Engineer: What is the target, and what do we start from?

Analyst: The target is a VapC45 PIN-like domain-containing protein from Cyanophyceae. PIN domains are best known as nucleases, and many VapC proteins are the toxin half of toxin-antitoxin pairs.

Target sequence: MSEDTEIVFFIDRSLGKTHVVNALRNIGELVEIHDDHFNQATPDTDWLPVVASKGWIILTADKKIAHRRLEMMAVQNSGACMFVLVSGNLSGSEMASVFVQAVPSMKRFIAKTAAPFMAKIYKDGKVKAWK

The binder is a helical minibinder of 87 residues.

Starting design: MSREELLERIAYLLSRVRKAAMASGDPEIQEYYFQLAAAFIRWVFYGSSRRRAFRQAVRAFLRFLRRNKSGSRRIRRLLEEILRLAQ

Co-folded model of the target and the binder:
């Protein structure tokens, strides 16, 4: 896309406030974090529509939001664009490494995929649509 | 019909409302859609206690469209079916 559309990544609480955030900012990405915008106890059902309306790209490790087809449909109906890290048992620095590695693939996916969408990120940085 | 089947049918109809609301370019229609989508996600995640609030959001959207948006027939028909299913 040749327009001035800038990608903003929104980091939910499942990814923490340090390792992933810092690593993405260090490579020049625009990053917003949950706790700068919402109280820590704000449920996903409240912040998802707000973040979606801003056009921000959600990064999360919370696989529960997409475990069942109905919940996935409800999240997509809110307009959310979301990448879900599906590998478990990763440290904050390991998650940061995965997201940094995935940035080019995420950007390609965003460029070719109309909102709303959900996609998976694997620990090797590969990105696939969440079918 | 199971709860899951019912909600999946409503979710499908909502996806069509969303498509029409976005295509309209009308920020008032889009705002009502987002409130309705928020009520739906709460019903899905928190269960039957939120069904009434979802019905109220559908009725509010219908009332707005009937009063203010004479060209909204497709969206109104979809919402009427959603309301019938949510009774």
């Amino acid at each position: 896309m040749s327009e001035d559309t800038e990608i903003v990544f929104f980091i939910d609480r499942s990814l923490g406030k340090t390792h992933v955030v810092n690593a993405l900012r260090n490579i020049g990405e625009l990053v917003e974090i949950h706790d700068d915008h919402f109280n820590q106890a704000t449920p996903d059902t409240d912040w998802l529509p707000v973040v979606a309306s801003k056009g921000w790209i959600i990064l999360t490790a919370d696989k529960k939001i997409a475990h069942r087809r109905l919940e996935m449909m409800a999240v997509q109906n809110s307009g959310a664009c979301m990448f879900v890290l599906v590998s478990g048992n990763l440290s904050g620095s390991e998650m940061a490494s995965v997201f940094v590695q995935a940035v080019p693939s995420m950007k390609r996916f965003i460029a070719k995929t109309a909102a709303p969408f959900m996609a998976k990120i694997y620990k090797d940085g590969k990105v696939k649509a969440w079918k | 019909m199971s709860r899951e089947e019912l909600l999946e049918r409503i979710a499908y109809l909502l996806s069509r409302v969303r498509k029409a609301a976005m295509a309209s370019g009308d920020p008032e229609i889009q705002e009502y859609y987002f409130q309705l989508a928020a009520a739906f996600i709460r019903w899905v995640f928190y269960g039957s206690s939120r069904r009434r609030a979802f019905r109220q959001a559908v009725r509010a959207f219908l009332r707005f469209l009937r009063r203010n948006k004479s060209g909204s027939r497709r969206i109104r028909r979809l919402l009427e079916e959603i309301l019938r299913l949510a009774q």

Engineer: Where on the target does it sit?

Analyst: On a mostly helical surface. One part runs from Thr45 to Pro49, another from Ile65 to Ser78, with Pro116 at the edge. Leu70, Met73, Ala74 and Val75 give it a greasy middle, while Asp46, Arg69 and Glu71 add charge. The binder covers it with its first two helices. All of this, poses and binding verdicts alike, is computed from predicted structures, not measured. A mutant becomes the new template only if its predicted binding improves.

Engineer: The first mutant changes binder Val44 to Glu, in helix 2. Does that hurt or help predicted binding?

Analyst: Val44 rests against target Leu70, Glu71 and Ala74. The substitution is predicted to hurt, and badly: the model no longer settles on a way for the two proteins to dock. A likely reason is that a negative charge replaces a greasy side chain, close to the target's own Glu71.

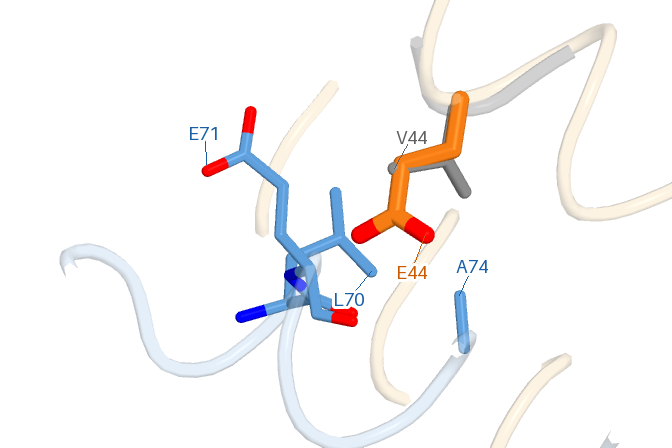
Val44 to Glu laid onto the template's pose, with the old side chain in gray, the new one in orange and target residues Leu70, Glu71 and Ala74 in blue. Each close-up shows one of several predicted models, with close polar atoms joined by dashes; the text follows the consensus of the predictions, so the two can differ.

Engineer: Next come three together: Tyr12 to Gln in helix 1, and Ala37 to Ser and Phe45 to Glu in helix 2. Would predicted binding remain the same?

Analyst: Tyr12 only grazes target Met73, and Ala37 is just as marginal at Asn77 and Ser78. Phe45 is more engaged, lying against Thr45 and Glu71. The answer is no; binding is predicted to drop sharply, with no reliable docking. Losing the aromatic ring at 45 is a suspect, but the three changes can't be separated.

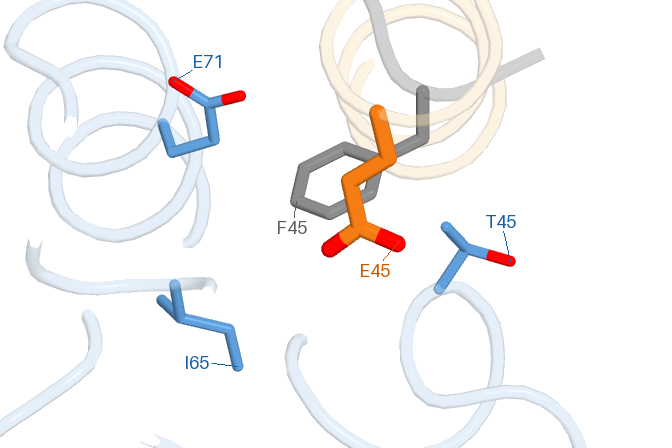
Phe45 to Glu, with target residues Thr45, Ile65 and Glu71.

Engineer: Another triple: Ser15 to Met in helix 1, Ile41 to Phe in helix 2 and Ala53 to Gly in helix 3. Is this mutant predicted to be stickier?

Analyst: Ser15 bonds through its backbone to target Asn77, Ile41 nestles against Thr45, Ala74 and Val75, and Ala53 has no lasting contact with the target. The mutant is predicted to be far less sticky, and its pose can't be trusted. Perhaps the bulkier Phe41 fits poorly, though this mutant alone can't show it.

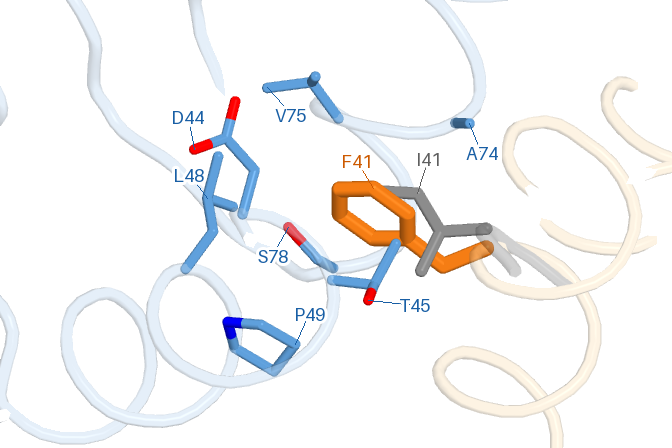
Ile41 to Phe, with target residues Asp44, Thr45, Leu48, Pro49, Ala74, Val75 and Ser78.

Engineer: Now Arg18 to Gln, Tyr33 to Phe and Phe45 to Arg. Any predicted binding penalty?

Analyst: Arg18 lies along target Pro116, the Tyr33 side chain hydrogen-bonds to the backbone of Asn77, and Phe45 has the contacts already described. Yes, a heavy penalty is predicted, again without a dependable pose. Phe33 can't make the tyrosine's hydrogen bond, which may contribute, but the blame is shared among three substitutions.

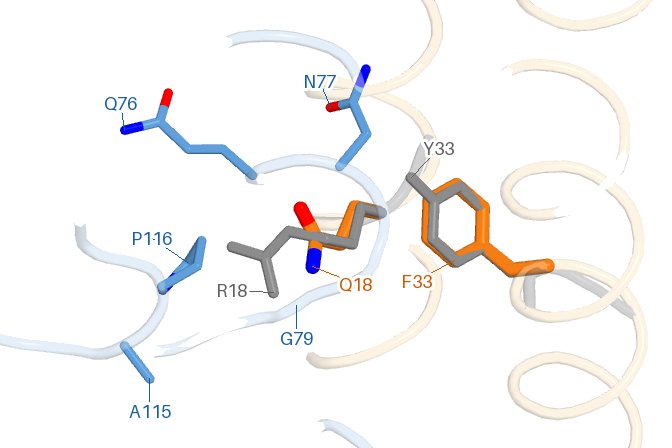
Arg18 to Gln and Tyr33 to Phe laid onto the template's pose, with target residues Gln76, Asn77, Gly79, Ala115 and Pro116.

Engineer: True or false: Ala11 to Asp, Ala37 to Lys and Tyr46 to Trp together change predicted binding very little?

Analyst: Ala11 sits against target Met73 and bonds through its backbone to Asn77; Ala37 is marginal, and Tyr46 covers Thr45. False; predicted binding deteriorates severely, and the docking is lost. One plausible cause is the charge that Asp11 brings up to greasy Met73, but it isn't tested alone.

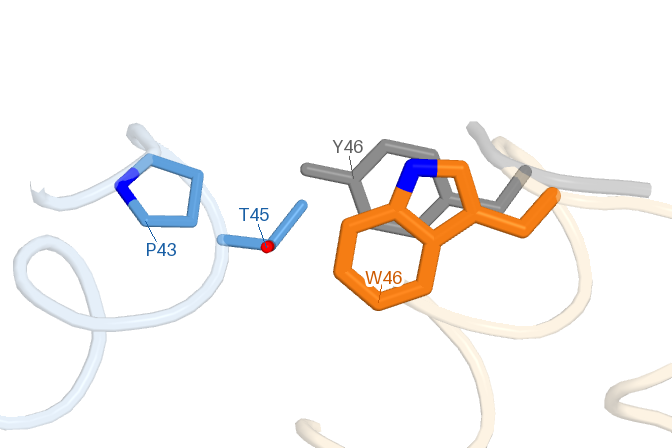
Tyr46 to Trp laid onto the template's pose, with target residues Pro43 and Thr45.

Engineer: What is the likely effect of Arg3 to Trp, Leu14 to Arg and Phe40 to Met?

Analyst: Arg3 and Leu14, in helix 1, have only slight contact with target Leu70 and Asn77 respectively. Phe40, in helix 2, rests on Ala74. Together they are likely to diminish binding greatly, by the prediction, and no firm pose emerges. Leu14 to Arg puts a charge where a greasy side chain was, which may be part of it.

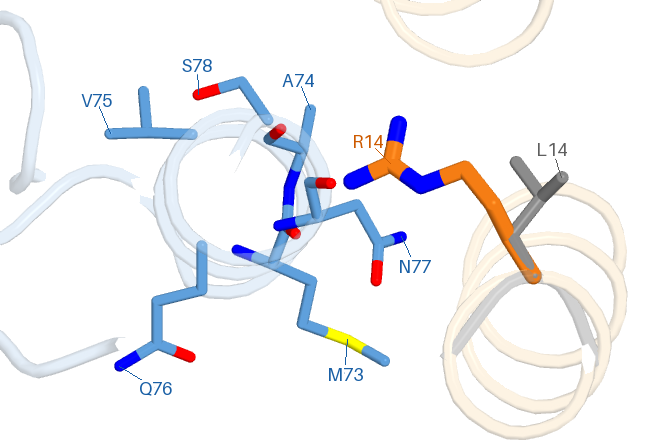
Leu14 to Arg laid onto the template's pose, with target residues Met73, Ala74, Val75, Gln76, Asn77 and Ser78.

Engineer: A single substitution now: Tyr46 to Phe, which removes only a hydroxyl. Is it predicted to help or hurt?

Analyst: Tyr46 lies on target Thr45. Neither; predicted binding is about the same, so the template stays. Phe46 keeps the contact with Thr45, which suggests the hydroxyl adds little here.

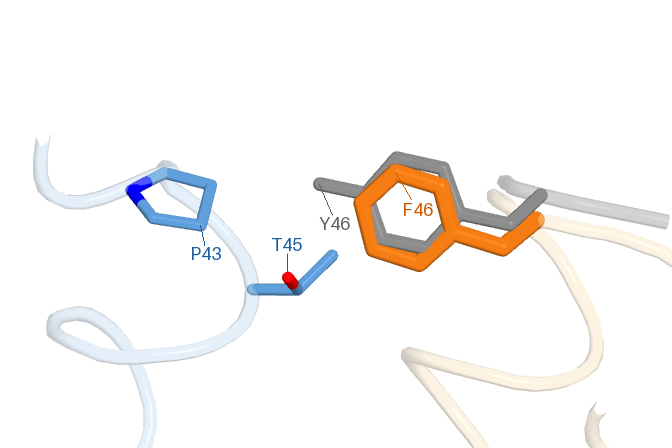
Tyr46 to Phe, with target residues Pro43 and Thr45.

Engineer: Ser15 to Met was in a triple earlier. If it is the only difference from the template, does predicted binding remain the same?

Analyst: Ser15's contact is that backbone hydrogen bond to target Asn77. Yes, predicted binding remains about the same, and the template is unchanged. Met15 keeps the bond and its longer side chain also reaches Asn77 and Pro116. So Met15 by itself is probably not what sank the earlier triple.

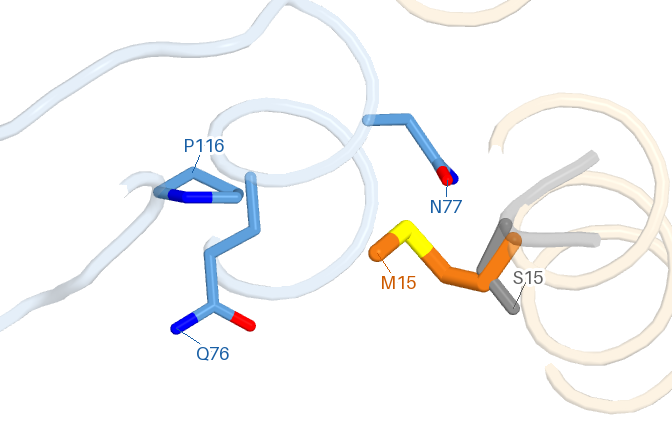
Ser15 to Met, with target residues Gln76, Asn77 and Pro116.

Engineer: The same Ser15 to Met returns with Ser48 to Asp and Val58 to Ile, both in helix 3. Does the trio make the binder stickier?

Analyst: Neither Ser48 nor Val58 has a lasting contact with the target. Yes, it is predicted to be stickier, so all three substitutions enter the template. Met15 now lies against target Gln76, Asn77 and Pro116, while Asp48 and Ile58 still don't touch the target. Met15 alone gave no clear gain, so the contacts don't explain where this one comes from.

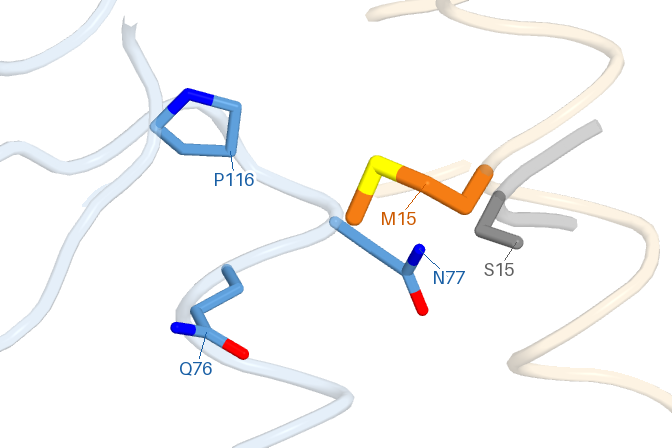
Ser15 to Met in the triple mutant, with target residues Gln76, Asn77 and Pro116.

Engineer: On this new template, take Leu7 to Tyr, Phe40 to Met and Ile41 to Tyr. Any predicted binding penalty?

Analyst: Leu7 sits on target Leu70, Phe40 on Ala74, and Ile41 against Thr45, Ala74 and Val75. Yes, a large penalty is predicted, with no convincing pose. A larger, more polar ring at 41 may suit this greasy spot poorly, but all three contacts change at once.

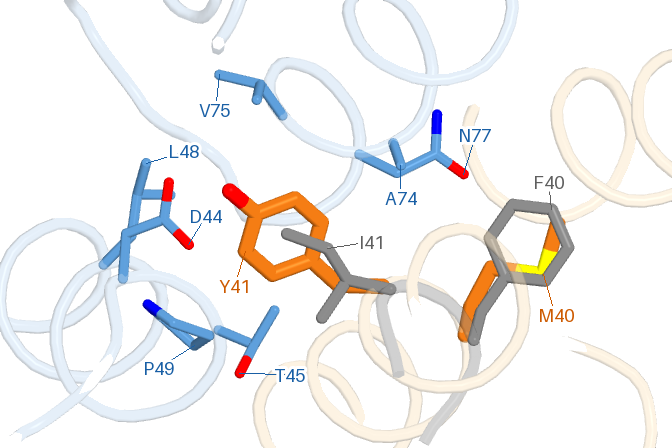
Ile41 to Tyr and Phe40 to Met, with target residues Asp44, Thr45, Leu48, Pro49, Ala74, Val75 and Asn77.

Engineer: Phe45 to Val is a cleaner test. True or false: it changes predicted binding very little?

Analyst: Phe45 covers target Thr45 and Glu71. False; predicted binding deteriorates markedly, and the model finds no stable docking. Valine is greasy too, so what is missing is probably the size and aromatic ring of Phe45.

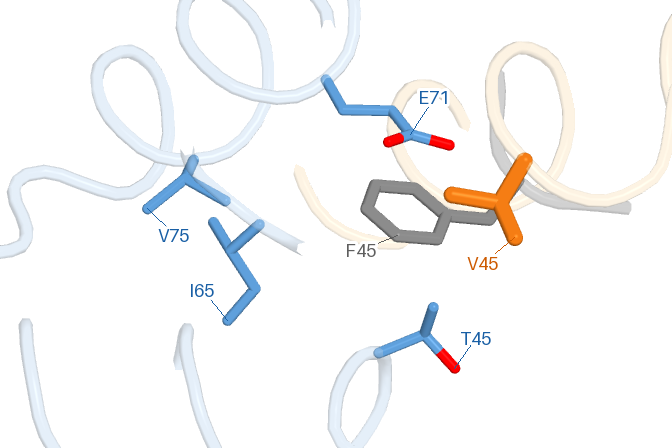
Phe45 to Val, with target residues Thr45, Ile65, Glu71 and Val75.

Engineer: Then Phe45 to Leu, alongside Ala11 to Arg and Tyr12 to His. What is that likely to do?

Analyst: Ala11 still meets target Met73 and Asn77, and Tyr12 still only brushes Met73. Binding is likely to be greatly diminished, as predicted, and the pose is lost. Leu45 again lacks the ring, but Arg11 also puts a long, charged side chain in place of a tiny one, so the cause stays open.

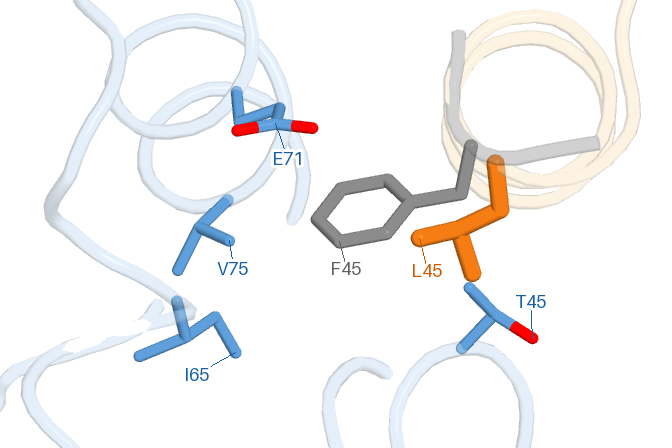
Phe45 to Leu laid onto the template's pose, with target residues Thr45, Ile65, Glu71 and Val75.

Engineer: Next, Ile41 to Leu on its own. Is it predicted to hurt or help?

Analyst: Ile41 touches target Thr45, Ala74 and Val75. It is predicted to help, and Leu41 joins the template. The new side chain keeps those contacts and adds Leu48 and Pro49. Leucine is as greasy as isoleucine but shaped differently, and that shape probably covers more of the patch.

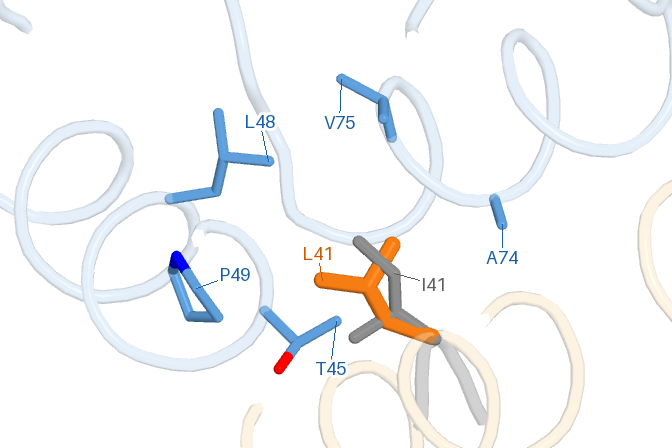
Ile41 to Leu, with target residues Thr45, Leu48, Pro49, Ala74 and Val75.

Engineer: Now Glu8 to Leu, Leu36 to Ala and Tyr46 to Arg together. Would predicted binding remain the same?

Analyst: In this template Glu8 lies against target Leu70 and Met73, Leu36 has no lasting target contact, and Tyr46 both covers and hydrogen-bonds to Thr45. No, binding is predicted to increase, so all three are carried forward. Leu8 rests on Arg69 and Leu70. The binder's Arg46 keeps a hydrogen bond to Thr45 and forms a salt bridge with the target's Asp46. Ala38 gains Pro49, while Met15 lets go of Pro116. The pairing of opposite charges is a likely contributor, though the credit can't be divided.

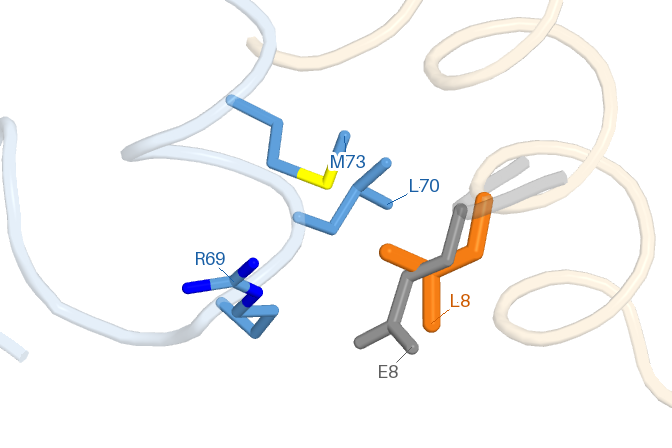
Glu8 to Leu, with target residues Arg69, Leu70 and Met73.

Engineer: Ser2 to Thr, in the loop before helix 1: does it make the binder stickier?

Analyst: Ser2 has no lasting contact with the target. No, it is predicted to be about equally sticky, and the template stays. Thr2 doesn't touch the target either, which fits so small a change.

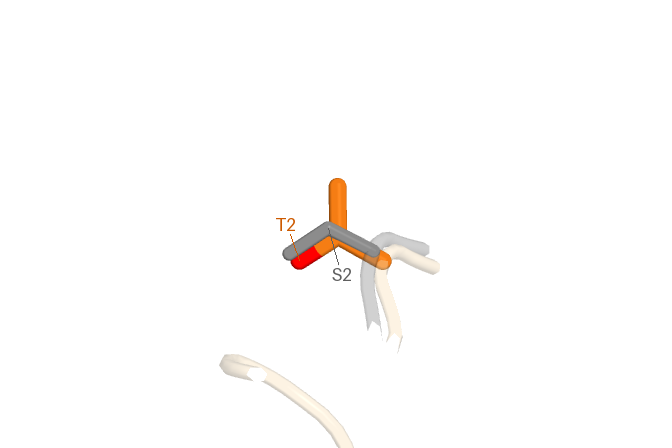
Ser2 to Thr, with no target residue close enough to be drawn.

Engineer: Any predicted penalty from Leu7 to Ala, Phe40 to Tyr and Leu41 to Phe?

Analyst: Leu7 sits on target Leu70, Phe40 on Ala74, and Leu41 on its wider patch from Thr45 to Val75. Yes, a severe one, and the docking is no longer dependable. Ala7 has much less greasy surface to offer Leu70, a possible factor among three.

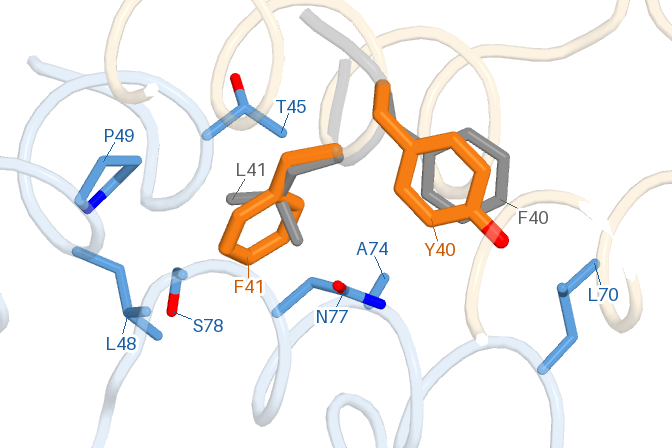
Leu41 to Phe and Phe40 to Tyr, with target residues Thr45, Leu48, Pro49, Leu70, Ala74, Asn77 and Ser78.

Engineer: True or false: Leu6 to Arg, in helix 1, changes predicted binding very little?

Analyst: Leu6 has no lasting target contact. True; predicted binding is about the same, and the template doesn't change. Arg6 makes no lasting contact either, so the added charge probably stays clear of the interface.

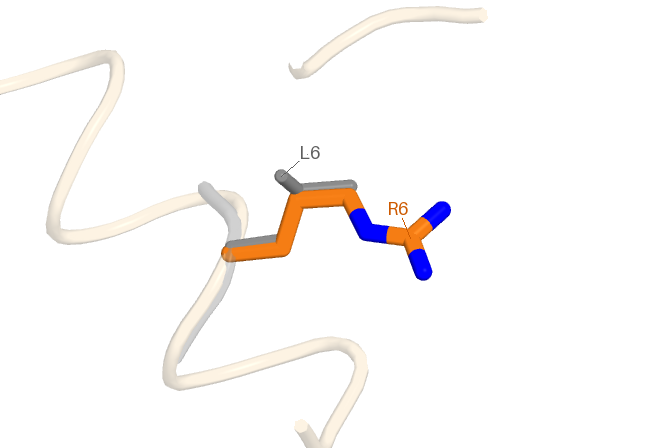
Leu6 to Arg, with no target residue close enough to be drawn.

Engineer: What are Tyr33 to Asp, Ala38 to Ser and Phe45 to Glu likely to do?

Analyst: Tyr33 holds the backbone of target Asn77 through its side chain, Ala38 touches Pro49, and Phe45 now reaches Val75 as well as Thr45 and Glu71. They are likely to diminish binding greatly, the prediction says, with no trustworthy pose. Phe45 gives up its ring once more, a probable but unproven cause.

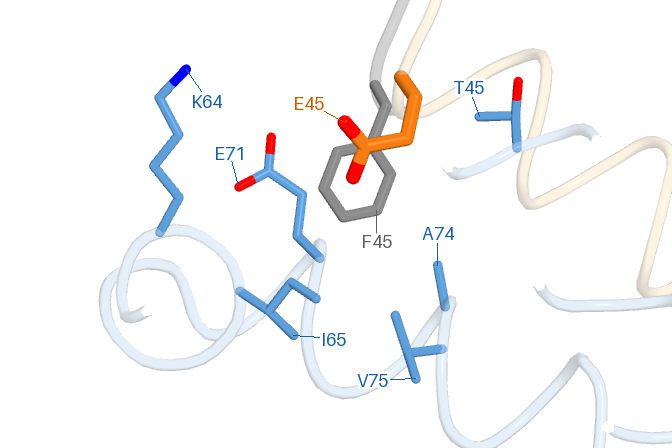
Phe45 to Glu, with target residues Thr45, Lys64, Ile65, Glu71, Ala74 and Val75.

Engineer: And Tyr12 to Phe, Phe34 to Val and Ala37 to Glu: predicted help or hurt?

Analyst: Tyr12 and Phe34 have only slight contact, with target Met73 and Ser78 respectively, while Ala37 sits against Asn77. They are predicted to hurt, and severely. Yet Phe12 now lies on Met73, and Glu37 meets Asn77 and Ser78. Val34 has no lasting contact, and Arg18 moves from Pro116 to Asn77. These contacts don't explain so large a drop.

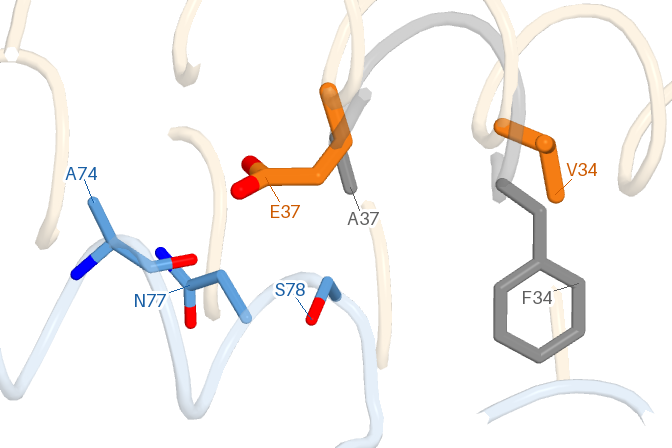
Ala37 to Glu and Phe34 to Val, with target residues Ala74, Asn77 and Ser78.

Engineer: Which design stands at the end?

Analyst: The template with Leu8, Met15, Ala36, Leu41, Arg46, Asp48 and Ile58. Its predicted binding is far better than the starting design's.

Final design: MSREELLLRIAYLLMRVRKAAMASGDPEIQEYYFQAAAAFLRWVFRGDSRRRAFRQAIRAFLRFLRRNKSGSRRIRRLLEEILRLAQ

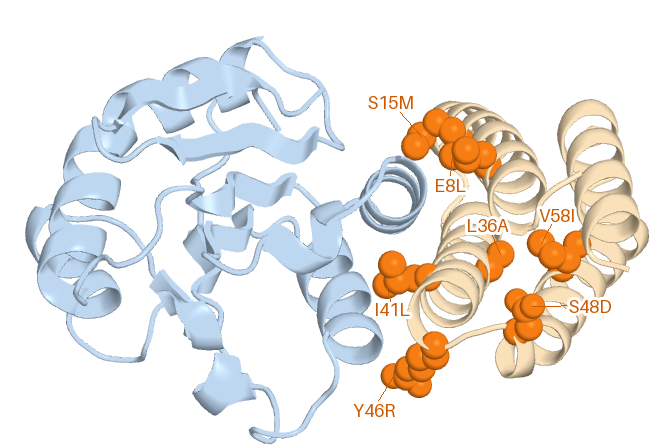
The whole final complex, with the target in pale blue, the binder in pale orange and the side chains that differ from the start as orange spheres.

Engineer: So what does this target want from a binder?

Analyst: The predictions favor two helices that lay a greasy surface over target Leu70, Ala74 and Val75, with polar contacts around it. Position 44 wants a greasy side chain; a negative charge there is enough to ruin the predicted docking. Position 45 wants phenylalanine: valine alone fails, and leucine, glutamate and arginine fail in company. Position 41 favors leucine, while phenylalanine and tyrosine appear only in failing groups.

At 46, tyrosine and phenylalanine are predicted to be equivalent, and arginine, paired with target Asp46, arrives in a group that improves. Leu8 comes in that same group, so its own worth is unsettled. Met15 is tolerated alone, and its part in a later gain is unclear.

Other positions are worth keeping with less certainty, because they change only in failing groups: Leu7 and Phe40 for greasy contact, small alanines at 11, 37 and 38, and Tyr33 for its hydrogen bond to Asn77. What to avoid is charge in the greasy middle and the loss of the ring at 45. Positions 2 and 6, away from the interface, appear free to vary, at least for the substitutions seen here.